# Minibinder variants against a Vibrionaceae major exported protein

Target, the major exported protein: MAHVAYMTISGEKQGLISSGCNTKDSMGNKYQESHTDEITILSCDHHMAKAPHQHGKSHAPIRIIKNIDKSSPLLSTAFARQEHLDCVIHFYRTNEQGYNEKFYSIELTKAIISGMSFALPHTVHAHQEEMHEVIELSYQEIAWQHSISGTMGYDNWDQGGWGE

Starting design, a 65-residue minibinder: QTPLERAIANDRGYIGFLIRTIARRERDLRERGSLGALARREIRERIVRLQRNLVKVRAQLRRRQ

Computed backbone of the complex, before any changes:
Amino acid sequence: MAHVAYMTISGEKQGLISSGCNTKDSMGNKYQESHTDEITILSCDHHMAKAPHQHGKSHAPIRIIKNIDKSSPLLSTAFARQEHLDCVIHFYRTNEQGYNEKFYSIELTKAIISGMSFALPHTVHAHQEEMHEVIELSYQEIAWQHSISGTMGYDNWDQGGWGE
Amino acid sequence: QTPLERAIANDRGYIGFLIRTIARRERDLRERGSLGALARREIRERIVRLQRNLVKVRAQLRRRQ
Repeated sequence: MAHVAYMTISGEKQGLISSGCNTKDSMGNKYQESHTDEITILSCDHHMAKAPHQHGKSHAPIRIIKNIDKSSPLLSTAFARQEHLDCVIHFYRTNEQGYNEKFYSIELTKAIISGMSFALPHTVHAHQEEMHEVIELSYQEIAWQHSISGTMGYDNWDQGGWGE
Repeated sequence: QTPLERAIANDRGYIGFLIRTIARRERDLRERGSLGALARREIRERIVRLQRNLVKVRAQLRRRQ
């Protein structure tokens, strides 16, 4: 069973960066009308750790792979200016009736883009691979919600270096 | 900072996050006229869950103090 994920991003300066990202003009034939103001996510991973010999815990950035869409130049601007962002990532699964349901979310506040890359795979040797970009989101606050069961978690990073 | 002091600070941070997030979602319902009925229902359900968790976290903070 495949899960699907979408993201909204708002910036302190630019407002709703994800506005219109899932439209035909933005995504071409890949747009999904039910997610008009959300960014389609191709991959999402996140790591947190606490070593036994350390006093603190570490939060790695959340790493997102996405299509090039209308948010791409705005995200590049947000990176260049280290604009503070609020992000929500929604995860979907297929329910017993065969419909996709939102079941899990991750919300980041006081976040910044701490890394960004763009790739156009070799058009001859890797012609089946598509253009994409990678966004790394570092955050000061994170919350988790399981929407079906209603459980929630929260943590903040008091040594993030930009939350001064 | 002791483990208890860190737990208290985290609860206070989470309360602030919940209050701000509830306010943002309430504003969405008032101001985004383009939201469909399904999206509005999902936002209302999220607000209810956030409010419920806010009650839980406030109770937890009181027990620590």

The site lay mostly on the target's β-strands. It combined a largely nonpolar patch (A143, M152 and Y154) with polar and charged side chains, including Y92, K102, E107, E141 and Q145, while a loop supplied D37. The starting binder laid two helices against this surface, with its Y14 and F17 on the patch and several arginines paired with acidic target residues.

All structures and binding outcomes here were computed predictions rather than measurements. Each trial made one swap in the working design, meaning the best sequence so far, and was judged against it.

## Trial 1: R46P

With R46P in helix 2, the binder was predicted to bind more weakly. The arginine had formed a salt bridge with target E107 and a hydrogen bond to Q145. The variant could not be placed reliably, so its contacts were unknown, but proline lacks a backbone NH and may have disrupted the helix.

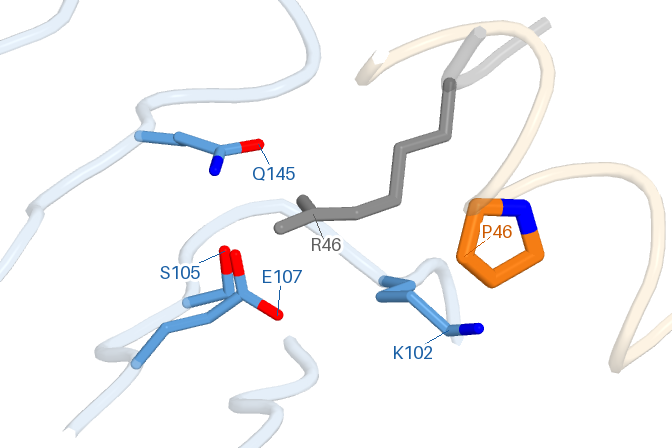
R46P is shown with the old side chain in gray, the new one in orange, and target K102, S105, E107 and Q145 in blue. These views use one predicted model apiece and draw its polar contacts as dashes; the text follows the consensus of the predictions, so the two can differ.

## Trial 2: Y14F

The Y14F variant was predicted to bind more tightly and became the working design. Tyrosine at this helix 1 position had rested on target Y154, whereas phenylalanine also reached M152 and G153. Binder L18 gained contact with target M152 too. Losing the hydroxyl probably let the ring settle further onto the nonpolar patch.

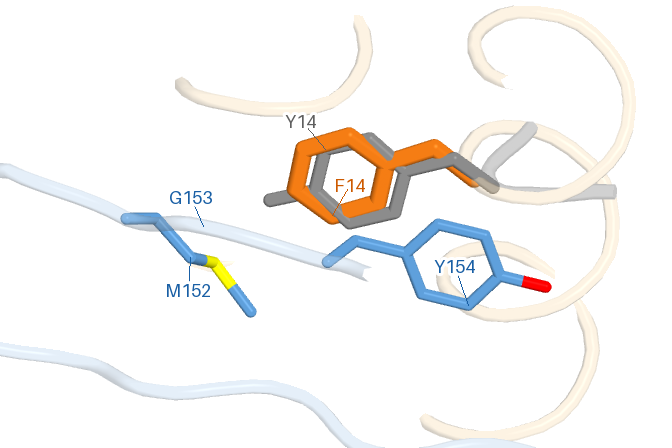
Y14F is shown beside target M152, G153 and Y154.

## Trial 3: R46I

R46I gave a design predicted to bind more weakly, and it was dropped. The arginine had hydrogen-bonded to target S105 and Q145 and paired with E107, while isoleucine found no lasting partner. New contacts elsewhere, including a salt bridge from binder R24 to target E107, apparently did not offset placing a hydrocarbon beside these polar groups.

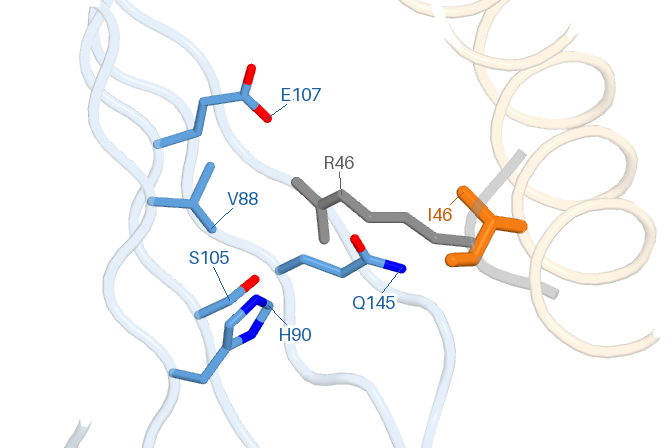
R46I appears with target V88, H90, S105, E107 and Q145.

## Trial 4: R46D

R46D was carried forward, as the variant was predicted to bind far more tightly. Aspartate kept only the hydrogen bond to target Q145. Elsewhere, binder R24 paired with target E107, and binder S34 and R49 gained hydrogen bonds to target D37 and Q145, respectively. The R24 bridge had also appeared with isoleucine, so it was unlikely to be the whole explanation. A short polar side chain may have satisfied Q145 while leaving room for neighboring arginines.

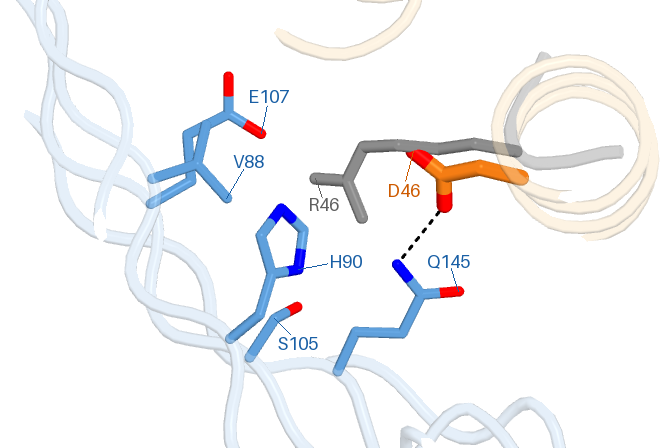
R46D is drawn among target V88, H90, S105, E107 and Q145.

## Trial 5: N10H

N10H in helix 1 left predicted binding about the same and was not kept. Asparagine had only grazed target Y154 and D155. Histidine lay against Y154 and hydrogen-bonded to its backbone, but the closer contact brought no evident benefit.

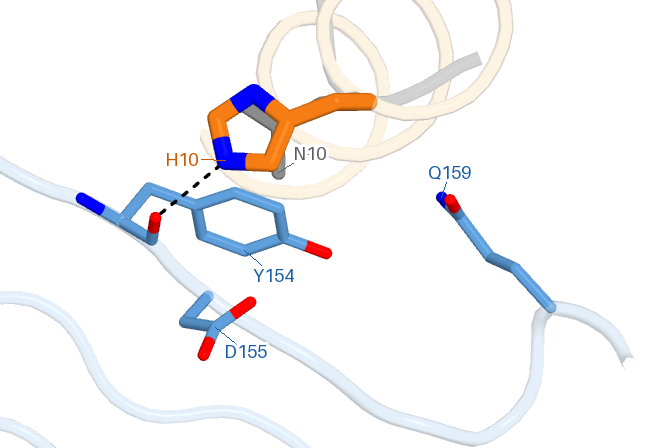
N10H is shown near target Y154, D155 and Q159.

## Trial 6: R49I

After R49I in helix 2, the binder was predicted to bind more tightly, and the swap joined the working design. Arginine had hydrogen-bonded to target Q145 and leaned on S147. Isoleucine gave up that bond but fitted against Q145, S147, G150 and M152, plausibly extending the nonpolar center of the interface. Binder E42 also traded its salt bridge with target K102 for packing and a hydrogen bond with Y92.

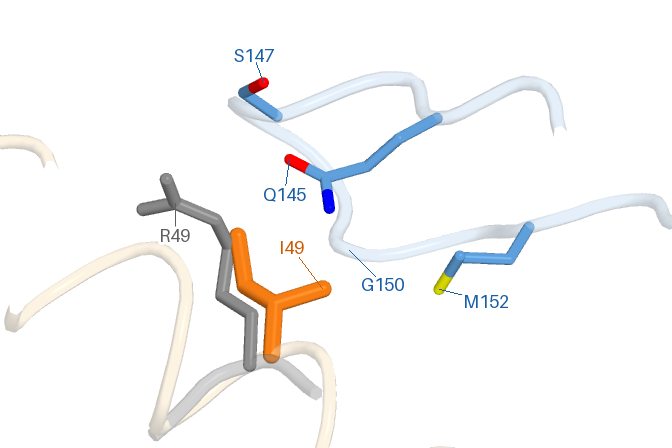
R49I appears against target Q145, S147, G150 and M152.

## Trial 7: E42L

The E42L variant was predicted to bind more weakly, so glutamate stayed. From helix 2, it had lain against target Y92 and hydrogen-bonded to it, whereas leucine only brushed that residue. Losing the polar contact was the likely cost.

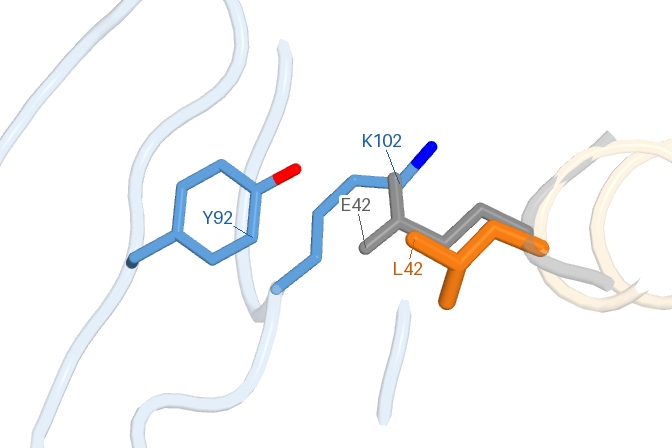
E42L is shown with target Y92 and K102.

## Trial 8: R25K

R25K in helix 1 was set aside because the design was predicted to bind more weakly. Lysine kept the charge but lost the salt bridge to target E107, perhaps because it lacks arginine's reach and broad hydrogen-bonding head. New contacts from binder E42 and D46 to target K102 did not make up the difference.

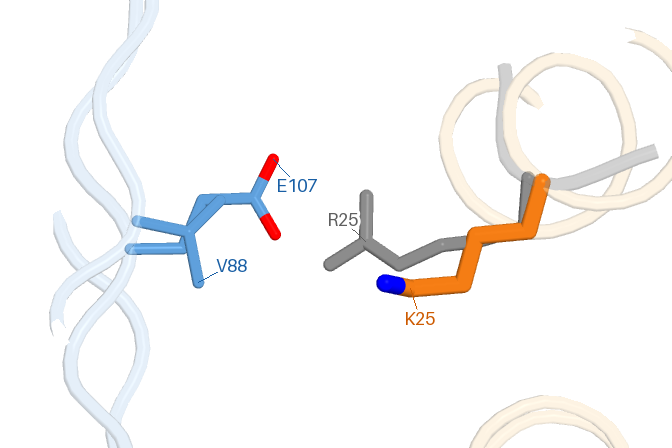
R25K is drawn beside target V88 and E107.

## Trial 9: F17Q

With F17Q, the binder was predicted to bind far more weakly, and F17 remained. This helix 1 ring had spanned target E107, T109, A143 and Y154, of which glutamine retained only Y154. A flexible polar side chain seemed a poor substitute for a broad nonpolar face, despite some added packing elsewhere.

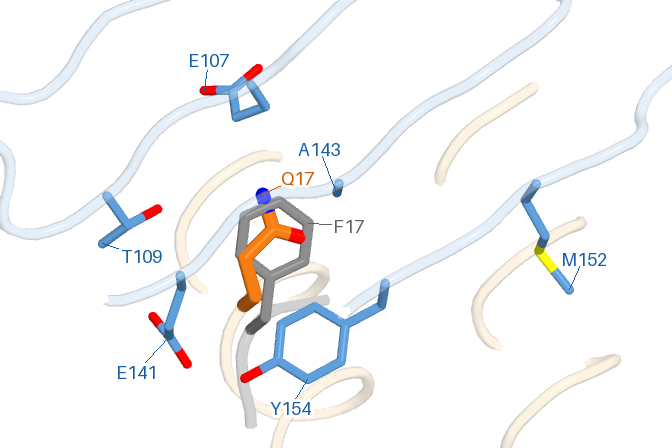
F17Q is shown with target residues including E107, T109, A143 and Y154.

## Trial 10: L38I

Predicted binding was essentially unchanged by L38I in helix 2, so leucine stayed. It had only skimmed the target's S34, and isoleucine made no persistent contact, suggesting that little was at stake here.

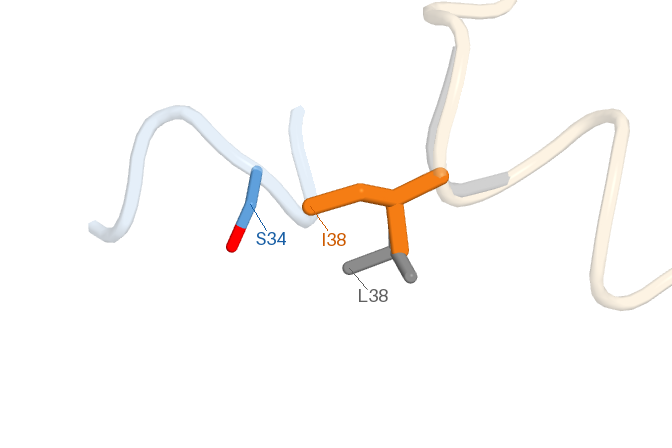
L38I appears near the target's S34.

## Trial 11: F14R

F14R produced a variant predicted to bind far more weakly, which was discarded. Arginine still touched target Y154 but lost M152. Binder I49 and L50 also lost that methionine, although binder F17 gained it. The charged side chain probably disturbed a hydrophobic cluster built by both helices.

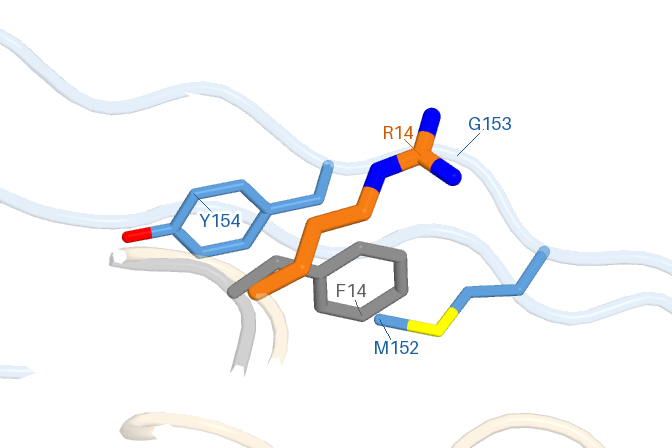
F14R is drawn with target M152, G153 and Y154.

## Trial 12: Q1G

The Q1G variant was predicted to bind about as tightly as the working design and was not adopted. The binder's N-terminal glutamine had no stable partner, and glycine came only into glancing contact with target W162, consistent with a peripheral position.

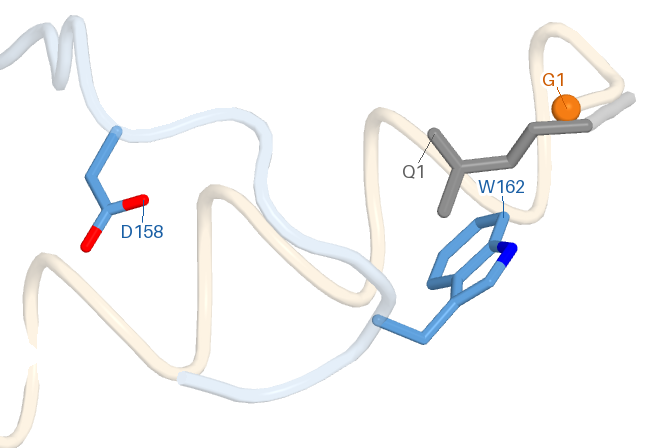
Q1G is shown near target D158 and W162.

## Trial 13: F17M

Carrying F17M, the design was predicted to bind more weakly, and the swap was dropped. Methionine touched the same target residues as phenylalanine (E107, T109, A143 and Y154), and binder N10 and T21 added contacts. The contacts therefore did not explain the loss, though a rigid, flat ring may have fitted the strands better.

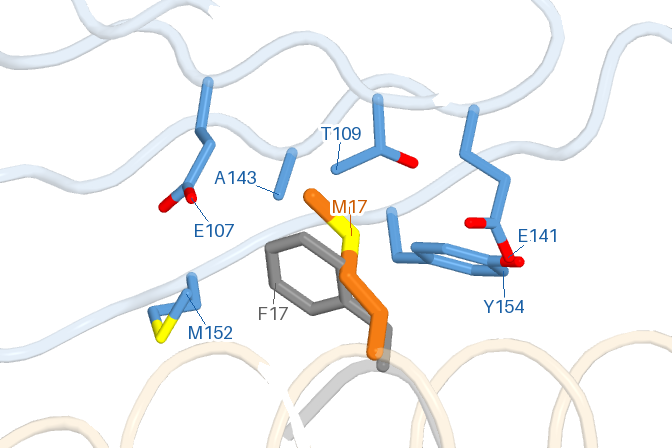
F17M appears among target residues including E107, T109, A143 and Y154.

## Trial 14: N53F

N53F in helix 2 yielded a binder predicted to bind more weakly, so asparagine was retained. It had hydrogen-bonded to the backbone of target G150 and rested on M152. Phenylalanine covered G150, T151 and M152 but could not make that bond, and binder I49 lost contact with target G150. The added bulk apparently offered less than it displaced.

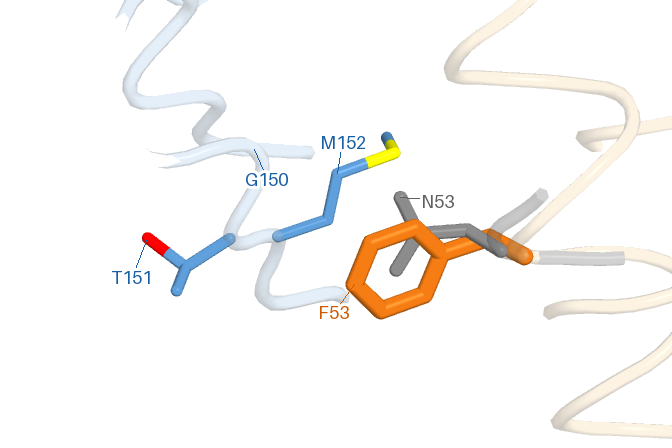
N53F is shown against target G150, T151 and M152.

## Trial 15: F17D

The F17D variant was predicted to bind far more weakly and was not kept. No trustworthy bound arrangement emerged, leaving its contacts uncertain. Aspartate presumably lost the ring's packing on target E107, T109, A143 and Y154 while bringing a negative charge near E107 and E141.

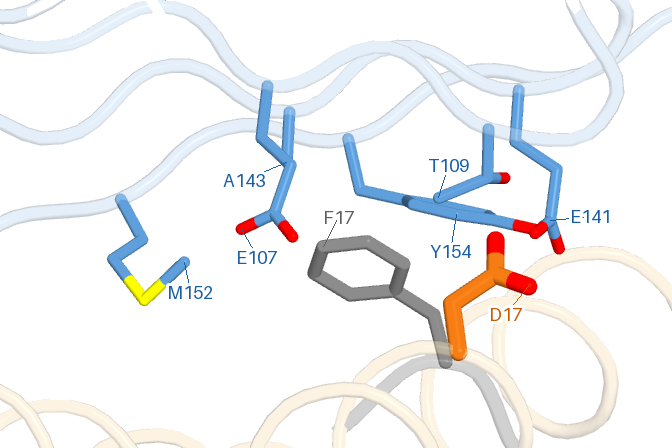
The F17D variant is overlaid on the earlier design's pose, with target E107, T109, E141, A143, M152 and Y154.

## Trial 16: T21N

With T21N in helix 1, the design was predicted to bind more weakly, and threonine stayed. Both side chains made only marginal contact with target E107, and asparagine also grazed T109. Binder D46 gained a salt bridge to target K102. None of this accounted for the decline.

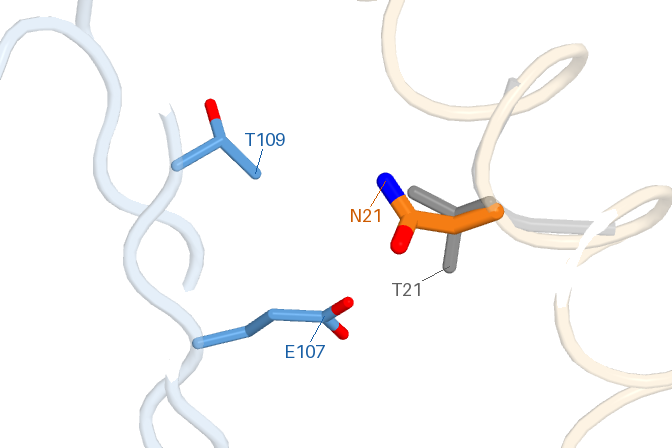
T21N is drawn beside target E107 and T109.

## Trial 17: S34R

S34R in the binder's loop made no clear difference to predicted binding and was left out. Serine had hydrogen-bonded to target D37. Arginine formed a salt bridge there, hydrogen-bonded to target S19 and lay along T36. The cost of ordering a long side chain may have canceled those gains.

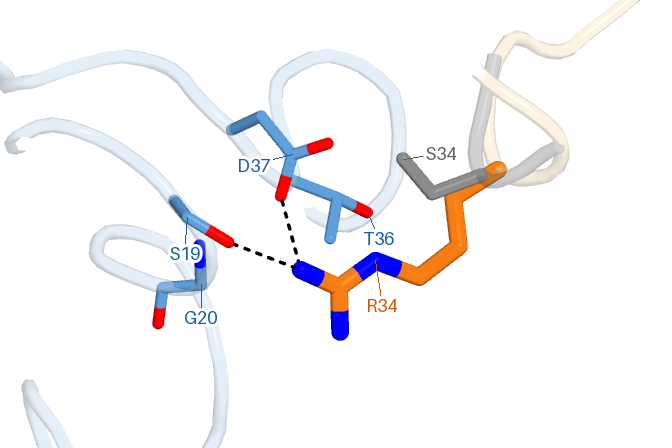
Binder S34R is shown with target S19, G20, T36 and D37.

## Trial 18: I49F

I49F was passed over, since the variant was predicted to bind more weakly. Phenylalanine met the same target residues as isoleucine (Q145, S147, G150 and M152). However, binder E42 lost its hold on target Y92, and binder N53 lost its hydrogen bond to target G150. The larger ring may have nudged helix 2 out of place, outweighing contacts gained by binder N10 and F14.

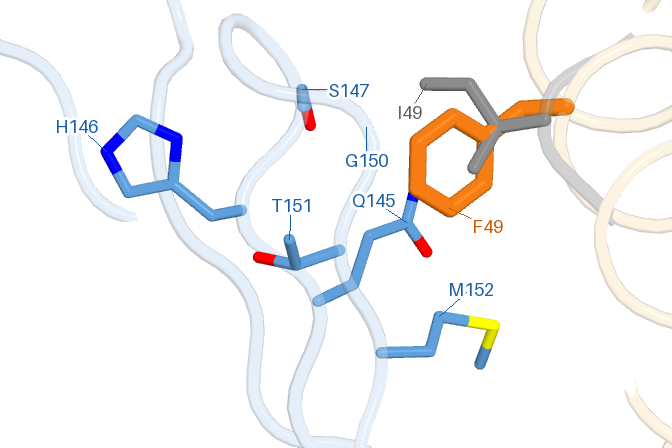
I49F appears with target residues including Q145, S147, G150 and M152.

## Trial 19: F17W

F17W left predicted binding roughly level, so the working design kept phenylalanine. Tryptophan preserved the packing on target E107, A143 and Y154, reached E141 and M152, and hydrogen-bonded to T109. It was the only tolerated replacement tried here, suggesting that an aromatic face mattered more than extra reach.

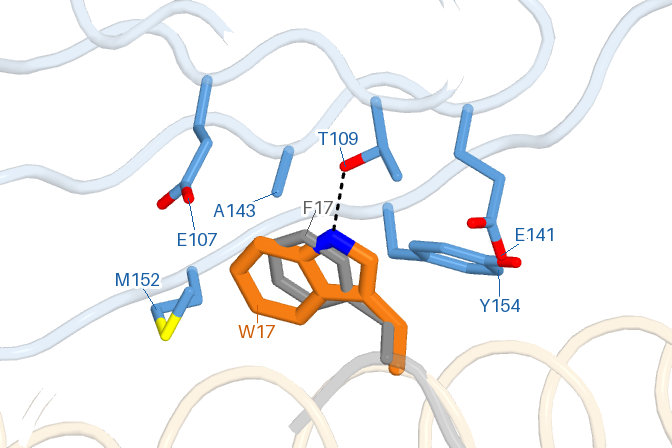
F17W is shown among target E107, T109, E141, A143, M152 and Y154.

## Final design: Y14F, R46D and R49I

The best design carried these three swaps. It was predicted to bind far more tightly than the start, with a confidently modeled interface.

Final sequence: QTPLERAIANDRGFIGFLIRTIARRERDLRERGSLGALARREIREDIVILQRNLVKVRAQLRRRQ

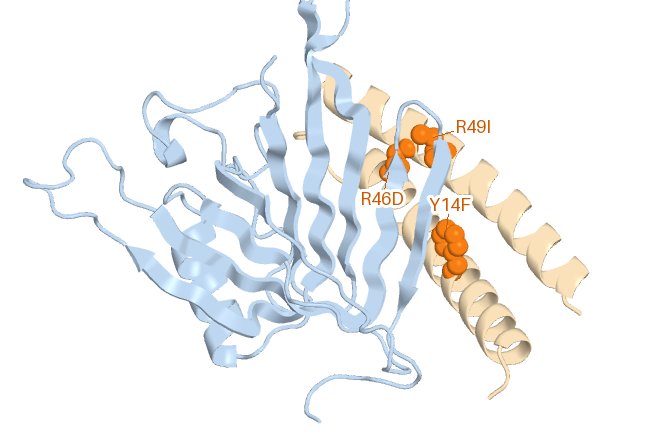
The whole final complex is shown with the target in pale blue, the binder in pale orange and the side chains that differ from the start as orange spheres.

## What this target wants from a binder

The predictions favored a nonpolar center over target A143, M152 and Y154. On the binder, that meant phenylalanine at 14, phenylalanine or tryptophan at 17, and a compact isoleucine at 49, supported by L18 and L50.

Around that center, they favored specific polar partners: binder D46 for target Q145, binder E42 for target Y92, binder N53 for the backbone of target G150, and binder R25 for target E107. Binder R20, R24 and R32 also paired with acidic target residues but were never varied. Threonine was preferred to asparagine at binder position 21, while the swaps at 1, 10, 34 and 38 changed little.

The predictions argued against a charge at binder position 14 or 17, a nonaromatic residue at 17, proline at 46 and a bulky ring at 49. They also disfavored replacing the hydrogen-bonding side chains at 42, 46 and 53 with hydrophobic ones.